# Variants of a minibinder against the aldo-keto reductase Mvan_2161

The starting design is a 93-residue minibinder that rests its second and third helices on a mostly helical patch of Mvan_2161, an aldo-keto reductase from Mycolicibacterium vanbaalenii.

Target sequence: MTSAAAIPTVILNDDNTMPVIGLGVGELSDAEAEQSVLAALEAGYRLIDTAAAYGNEAAVGRAIAKSGVPRGELFVTTKLATDDLGFQSSQDALRASLERLGLDYVDLYLIHWPAGSQGTYVDSWGGLMKLKELGLTRSIGVSNFHAQHLDDIIGLSFFTPAVNQIELHPLLNQAELRAVNAEHGIVTEAYSPLGVGSLLSNPAVTAIADAQDRTPAQVLIRWSLQLGNVVISRSSSPERIKSNLDVFDFELTADQMAALDGLDEGTRFRPDPETYTGS

Starting binder sequence: SSENLRIAEENAEKKDEVLDKLSPDQRRVLKRWFRLMYYFYKKQEPSLLDENRDRIFELLKDTARKNGVKVPEDILEELLDYQIEFTKAAILA

Here is the predicted structure of the unmutated complex.
Amino acid sequence: MTSAAAIPTVILNDDNTMPVIGLGVGELSDAEAEQSVLAALEAGYRLIDTAAAYGNEAAVGRAIAKSGVPRGELFVTTKLATDDLGFQSSQDALRASLERLGLDYVDLYLIHWPAGSQGTYVDSWGGLMKLKELGLTRSIGVSNFHAQHLDDIIGLSFFTPAVNQIELHPLLNQAELRAVNAEHGIVTEAYSPLGVGSLLSNPAVTAIADAQDRTPAQVLIRWSLQLGNVVISRSSSPERIKSNLDVFDFELTADQMAALDGLDEGTRFRPDPETYTGS
Amino acid sequence: SSENLRIAEENAEKKDEVLDKLSPDQRRVLKRWFRLMYYFYKKQEPSLLDENRDRIFELLKDTARKNGVKVPEDILEELLDYQIEFTKAAILA
Repeated sequence: MTSAAAIPTVILNDDNTMPVIGLGVGELSDAEAEQSVLAALEAGYRLIDTAAAYGNEAAVGRAIAKSGVPRGELFVTTKLATDDLGFQSSQDALRASLERLGLDYVDLYLIHWPAGSQGTYVDSWGGLMKLKELGLTRSIGVSNFHAQHLDDIIGLSFFTPAVNQIELHPLLNQAELRAVNAEHGIVTEAYSPLGVGSLLSNPAVTAIADAQDRTPAQVLIRWSLQLGNVVISRSSSPERIKSNLDVFDFELTADQMAALDGLDEGTRFRPDPETYTGS
Repeated sequence: SSENLRIAEENAEKKDEVLDKLSPDQRRVLKRWFRLMYYFYKKQEPSLLDENRDRIFELLKDTARKNGVKVPEDILEELLDYQIEFTKAAILA
């Protein structure tokens, strides 16, 4: 089993560092989120991904406080809910999130969804820039942004998001959007790396898992890491939380990567950012 | 405040006069871009528009080119200057 000291980091475009793997708590109850975050920190995770829209930030905060992990060793992400989009409202929203988390700052604050054709995400981006200036978040980024959304905020503000968190797994490998992010110097952060579990029984995945003597989950996470992504996985099982971290002592071969890359069919398990108006 | 409202109205009217001479497709692209610019800058210090003016103009030219909007640069610059004065006045009102 790989220890926490072996987890690699990436350098964001603002010179902050970010672990390449983390635990997400979407759709978990308060009890599940608290238990899962504690298990993750005990197993060596240092990146915890939450959101105001998940409704469980207070539970995440309790887990962090109970863990005894020094704050400076943690990378905590939360996200601006769609109902709070706006210049001032985004700033109020992060202050409320910090209060629920019991933290003085977060490491990364994301616009959760671009959420509509009227461009209110641009106003919100200005709010996030102010929050970074104030030191309430160390880095700022976006989630579910496509090329035009990125052009809008970067072009007008001259400030590039550090991260774009997107749905990314072999059935939706996002080759085009990954290239767009990379061209801007934006780190791609993959969510739903297991296809909400649907890929765990995929024959190409299980064949690779058998060949490597690994679990299908470990194969899927490793594939995303080898693409250069930061990976966020979710689980309420302490055993899976621990085993999902055990992905740094093997590599997929070029043929295995090509087999997984070949599964791309544009299948989304989460809403389409082009049409979704928010949570 | 009443002076800033007058300045905003005057610049908005002048901008609309220029936009009304453009094709519907050109007008749609430029209006969208000016709306996004307004959303971002309406909550910033007015001086930031002056500081960023040349960069904003380059972005407007690039946006027009990427969307097939064939409008002379002097017309784009005129529109931008009306939009900047409108936005500055709106912030101060």

Helix 2 of the binder supplies most of the interface. Its Arg32 forms a salt bridge with target Asp152, its Trp33, Met37, Phe40 and Tyr41 gather around target Leu156, and its Lys43 reaches target Phe87. From helix 3, Asn52 and Arg55 lie against target Phe158, and Leu59 covers target Gly155 and Leu156. All structures, and whether each replacement helps or harms binding, are computed predictions that no measurement has checked.

Step 1. K43H, in helix 2, ranks far better than the starting design. The lysine only leans on target Phe87, whereas the histidine keeps that contact and adds a hydrogen bond to target Asp123. A ring with polar nitrogens probably suits a spot between an aromatic and an acidic residue. His43 is carried forward.

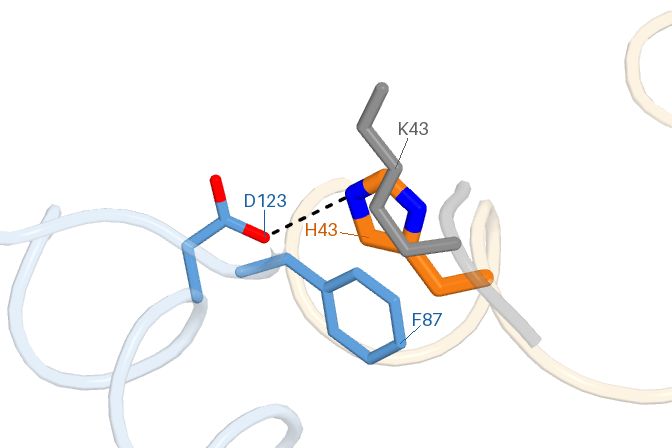
K43H beside target Phe87 and Asp123, with the old side chain in gray, the new one in orange and target residues in blue. Dashes in these pictures mark polar contacts in a single prediction; only those that persist from model to model count as bonds in the text.

Step 2. The predicted effect of F40M is strongly negative. Binder Phe40 lies across target Gly126, Met129, Leu156 and Ser157. Methionine keeps the last two and touches Val122, but loses Gly126 and Met129. A glycine leaves room on the face of a helix, and a flat ring may cover it better than a flexible chain. Phe40 stays.

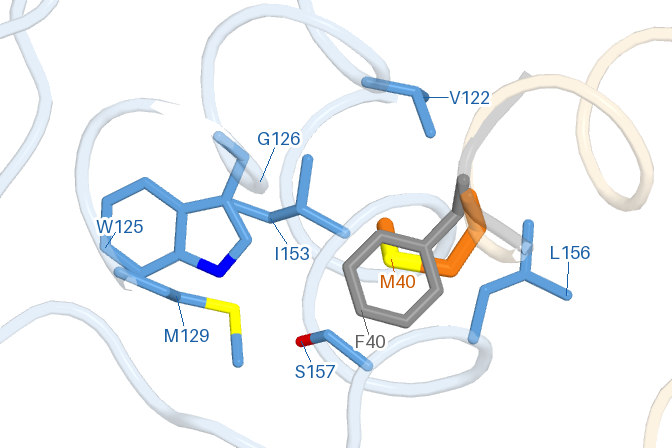
F40M among target Val122, Gly126, Met129, Leu156 and Ser157.

Step 3. With H43D, the design ranks far worse than the best design so far. The variant cannot be placed reliably on the target, so its contacts are unknown. A likely cause is that the histidine's hydrogen bond to target Asp123 gives way to repulsion between two carboxylates. The replacement is dropped.

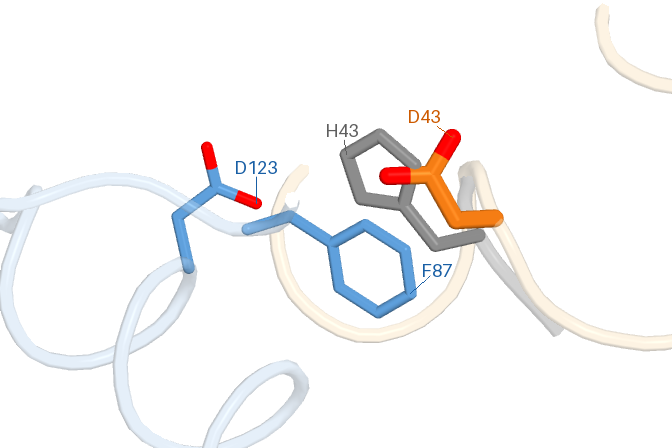
H43D laid onto the earlier design's pose, near target Phe87 and Asp123.

Step 4. H43G also ranks far worse. Again no dependable pose emerges, but glycine has no side chain to offer target Phe87 or Asp123, and it tends to loosen a helix. Since no charge is introduced, avoiding repulsion appears not to be enough here. His43 is retained.

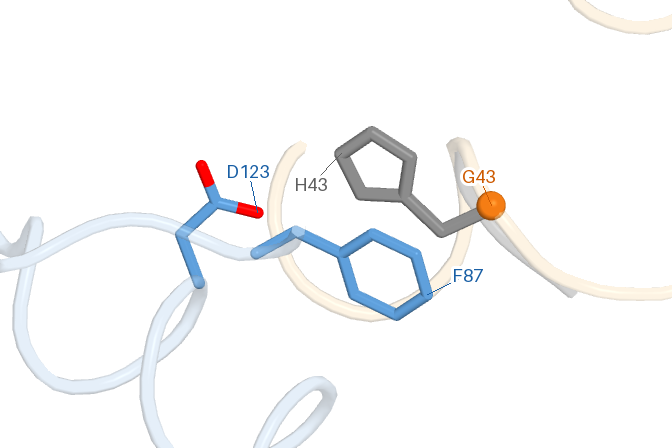
H43G superimposed on the earlier design's pose, with target Phe87 and Asp123.

Step 5. L36A/Y41W, both in helix 2, has a large negative predicted effect. Binder Leu36 sits against target Gly119, Val122 and Asp152, while binder Tyr41 touches target Leu156 and hydrogen-bonds to its backbone. The variant's placement is uncertain. Alanine may leave a gap, and tryptophan lacks the tyrosine hydroxyl, but their effects cannot be separated. Neither is kept.

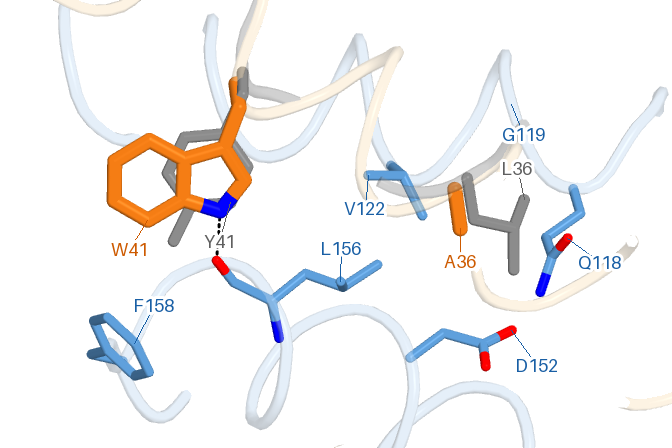
L36A/Y41W with target Gly119, Val122, Asp152 and Leu156.

Step 6. For Y39R, in helix 2, the predicted effect is strongly positive. The tyrosine touches only target Gly119. Arginine runs along target Gln118, Gly119, Val122 and Asp123, hydrogen-bonding to the Gln118 backbone and forming a salt bridge with Asp123. Binder Lys42 now pairs with Asp123 too, and binder His43 packs against it. The gain plausibly comes from surrounding this carboxylate with complementary partners. Arg39 joins His43 in the best design so far.

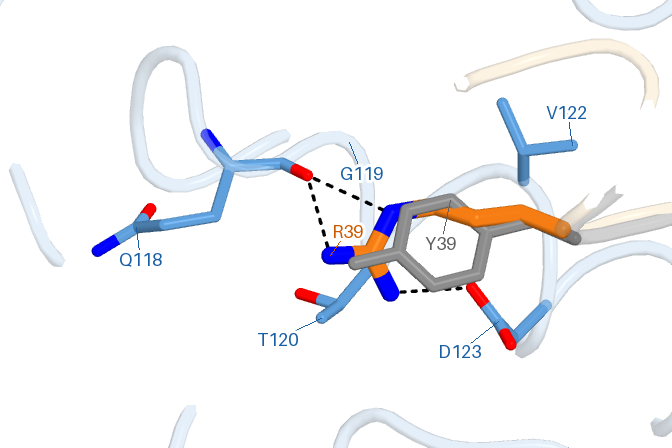
Y39R alongside target Gln118, Gly119, Val122 and Asp123.

Step 7. R55K leaves the ranking about where it is. Both residues rest on target Phe158 from helix 3, which suggests that the hydrocarbon stem they share is enough for this contact. The design keeps Arg55.

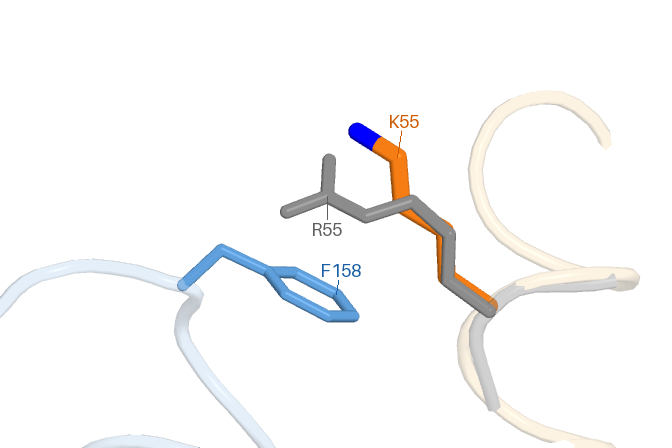
R55K next to target Phe158.

Step 8. R32E ranks worse. In the best design so far, this helix 2 arginine forms a salt bridge with target Asp152 and a hydrogen bond with target Tyr121. Glutamate makes neither and only grazes target Ser117, and binder Trp33 also loses contact with target Leu156. The reversed charge probably turns the side chain away from Asp152. Arg32 remains.

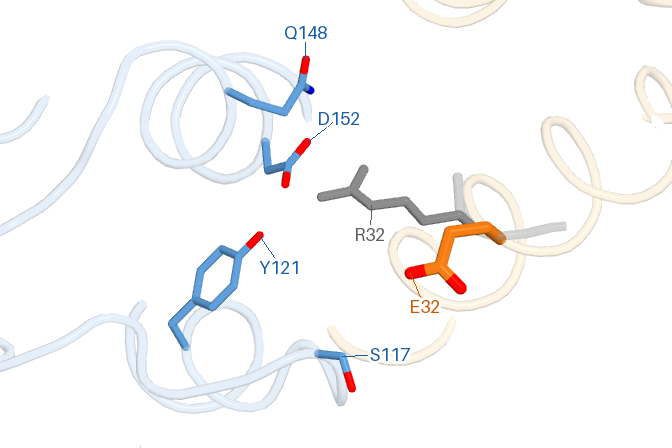
R32E with target Ser117, Tyr121, Gln148 and Asp152.

Step 9. F40L has a strongly negative predicted effect. Leucine still meets target Leu156 and Ser157 but gives up Val122, Gly126 and Met129. Nearby packing is lost as well, that of binder Arg39 on target Val122 and of binder His43 on target Asp123. In this version of the binder, the larger ring seems to help seat helix 2, and it is retained.

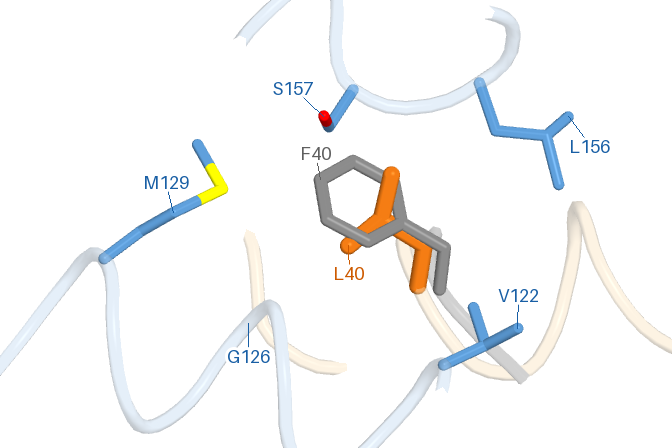
F40L facing target Val122, Gly126, Met129, Leu156 and Ser157.

Step 10. The F40N variant ranks far worse. It has no trustworthy pose to set against the phenylalanine's broad contact. A small polar amide is presumably a poor match for the nonpolar side chains of target Val122, Met129 and Leu156. The replacement is set aside.

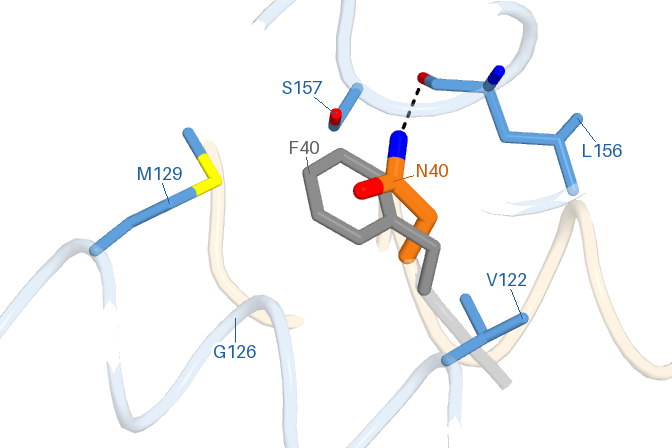
F40N near target Val122, Gly126, Met129, Leu156 and Ser157.

Step 11. The predicted effect of R39N/H43Y is large and negative. Binder Asn39 touches target Asp123 but lacks the arginine's salt bridge and its hydrogen bond to the Gln118 backbone. Binder Tyr43 keeps target Phe87 and lets go of Asp123, and the salt bridge from binder Lys42 disappears. Losing the polar network around Asp123 is the likely cause, though each replacement's share is unknown. Both are dropped.

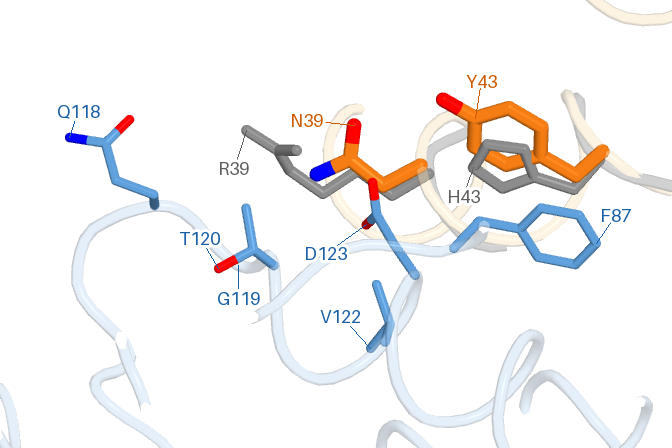
R39N/H43Y with target Phe87, Gln118, Gly119, Val122 and Asp123.

Step 12. F40M, now made with Arg39 present, again ranks far worse. Methionine reaches target Val122, Leu156 and Ser157 but misses Gly126 and Met129, and binder His43 stops packing against target Asp123. The arginine's added contacts apparently do not make up for the missing ring, so Phe40 stays.

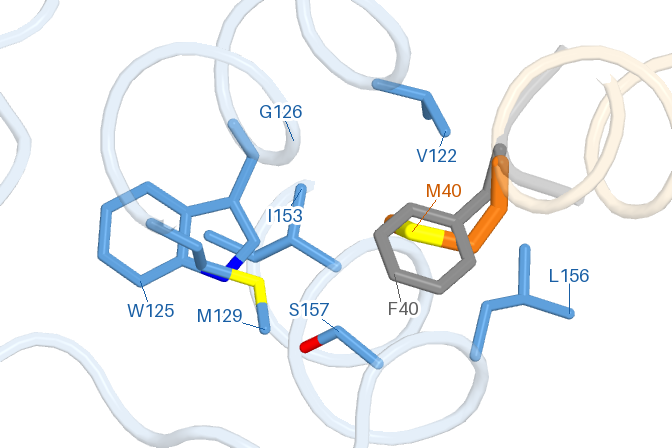
F40M against target Val122, Gly126, Met129, Leu156 and Ser157.

Step 13. N52W/I56M, in helix 3, makes no clear difference to the ranking. Tryptophan keeps the asparagine's contact with target Phe158 and extends to Ser157, while methionine, like isoleucine, only brushes Phe158. The added bulk brings no evident benefit in this pairing, and neither replacement is adopted.

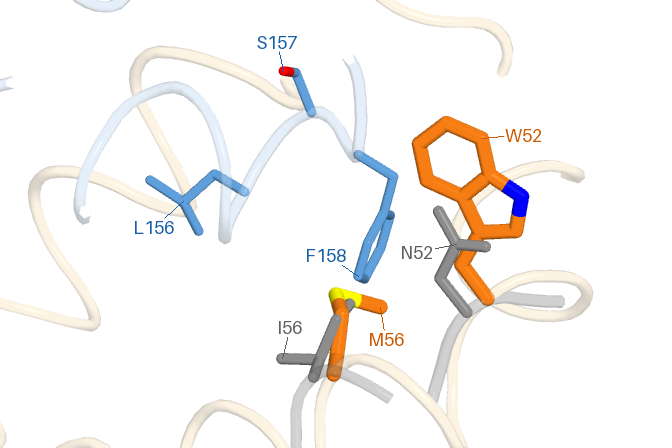
N52W/I56M beside target Leu156, Ser157 and Phe158.

Step 14. With K42W/N67Y, the design ranks far worse. In helix 2, Trp42 loses the lysine's salt bridge to target Asp123 and finds no lasting contact, and binder His43 also loses its hydrogen bond and packing there. Binder Arg39 comes off target Val122, although binder Arg32 gains contact with target Gln148. In helix 3, Tyr67 skims Gln148, as the asparagine does, and also target Asp151. The contacts point to disruption around Asp123, but neither replacement is tested alone. Neither is kept.

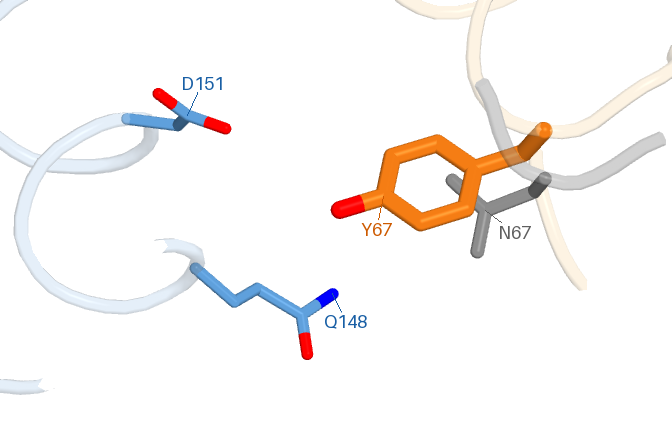
N67Y near target Gln148 and Asp151.

Step 15. I56L/L59T, in helix 3, has a strongly positive predicted effect. Binder Ile56 hardly reaches target Phe158, whereas Leu56 packs against both Phe158 and Leu156. Binder Thr59 gives up the old leucine's contact with Leu156, stays against target Gly155 and hydrogen-bonds to its backbone. The pair may work by handing the nonpolar contact to position 56 while position 59 adds a polar one, but neither can be credited alone. Both are carried forward.

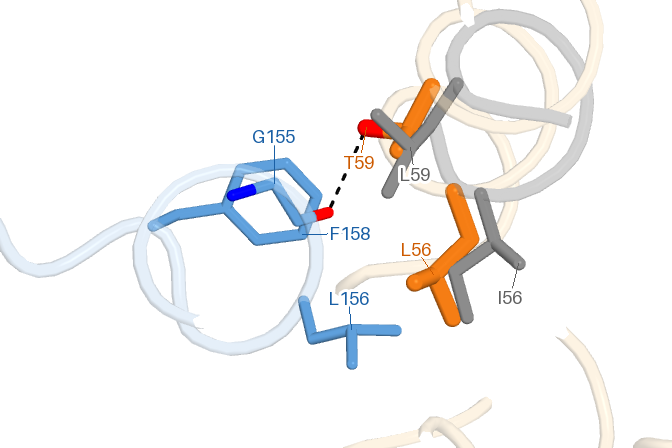
I56L/L59T with target Gly155, Leu156 and Phe158.

Step 16. F40L, repeated on this new background, ranks about the same as the best design so far. Leucine touches target Leu156 and Ser157 and loses Val122, Gly126 and Met129, and binder His43 no longer packs on target Asp123. These losses resemble those of step 9, so they do not explain the different outcome. Binder Arg39 does not lose Val122 this time, and the revised helix 3 may make the interface less dependent on the ring. Phe40 is retained.

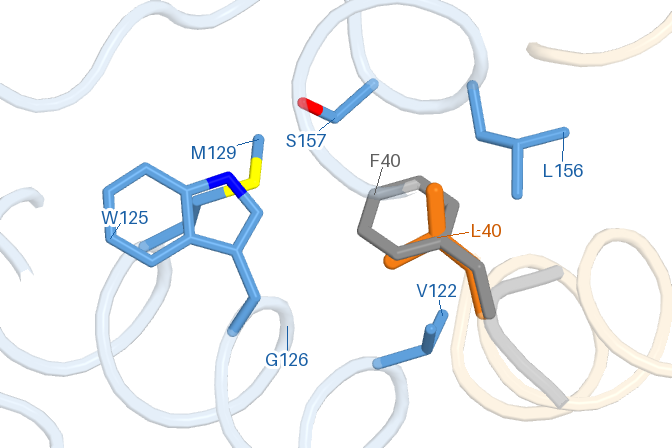
F40L among target Val122, Gly126, Met129, Leu156 and Ser157.

Step 17. The predicted effect of S47E is essentially neutral. Neither serine nor glutamate makes a persistent contact with the target from this position in helix 3, which probably explains why the added charge matters little. Ser47 stays.

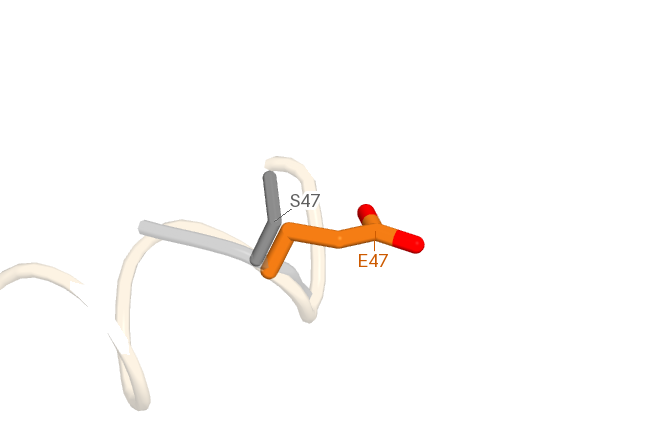
S47E, with no target residue close enough to be drawn.

The best design overall is the one from step 15. It carries Y39R/K43H/I56L/L59T, ranks far better than the starting design and has a confidently predicted interface.

Final binder sequence: SSENLRIAEENAEKKDEVLDKLSPDQRRVLKRWFRLMYRFYKHQEPSLLDENRDRLFETLKDTARKNGVKVPEDILEELLDYQIEFTKAAILA

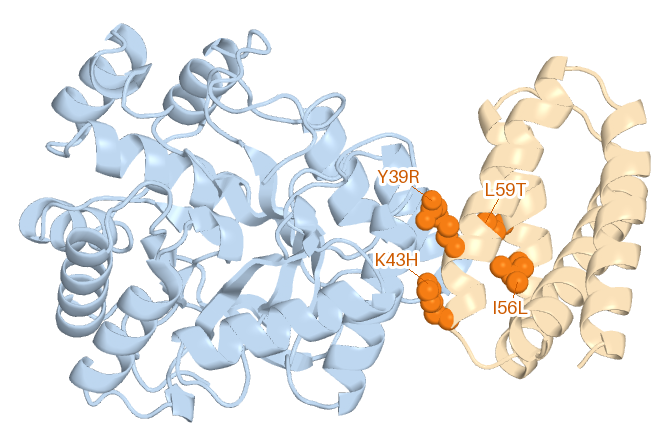
The whole final complex, with the target in pale blue, the binder in pale orange and the side chains that differ from the start as orange spheres.

Against this target, the predictions favor a binder that meets the acidic residues with basic or hydrogen-bonding side chains and covers the nonpolar surface beside them. Target Asp123 is best served by binder Arg39, Lys42 and His43, with the histidine also resting on target Phe87. Binder Arg32 pairs with target Asp152, and in the final model binder Lys66 pairs with target Asp151.

For the nonpolar surface, they favor phenylalanine at binder position 40, over target Val122, Gly126 and Met129, with leucine matching it only once Leu56 and Thr59 are present. Binder Leu36 also covers Val122, while binder Trp33, Met37 and Leu56 surround target Leu156. Binder Tyr41 and Thr59 add hydrogen bonds to the target backbone at Leu156 and Gly155.

The predictions argue against acidic residues at binder positions 32 and 43, glycine at 43, and methionine or asparagine at 40. They also disfavor the paired replacements that remove Leu36 and Tyr41 or strip target Asp123 of its polar partners.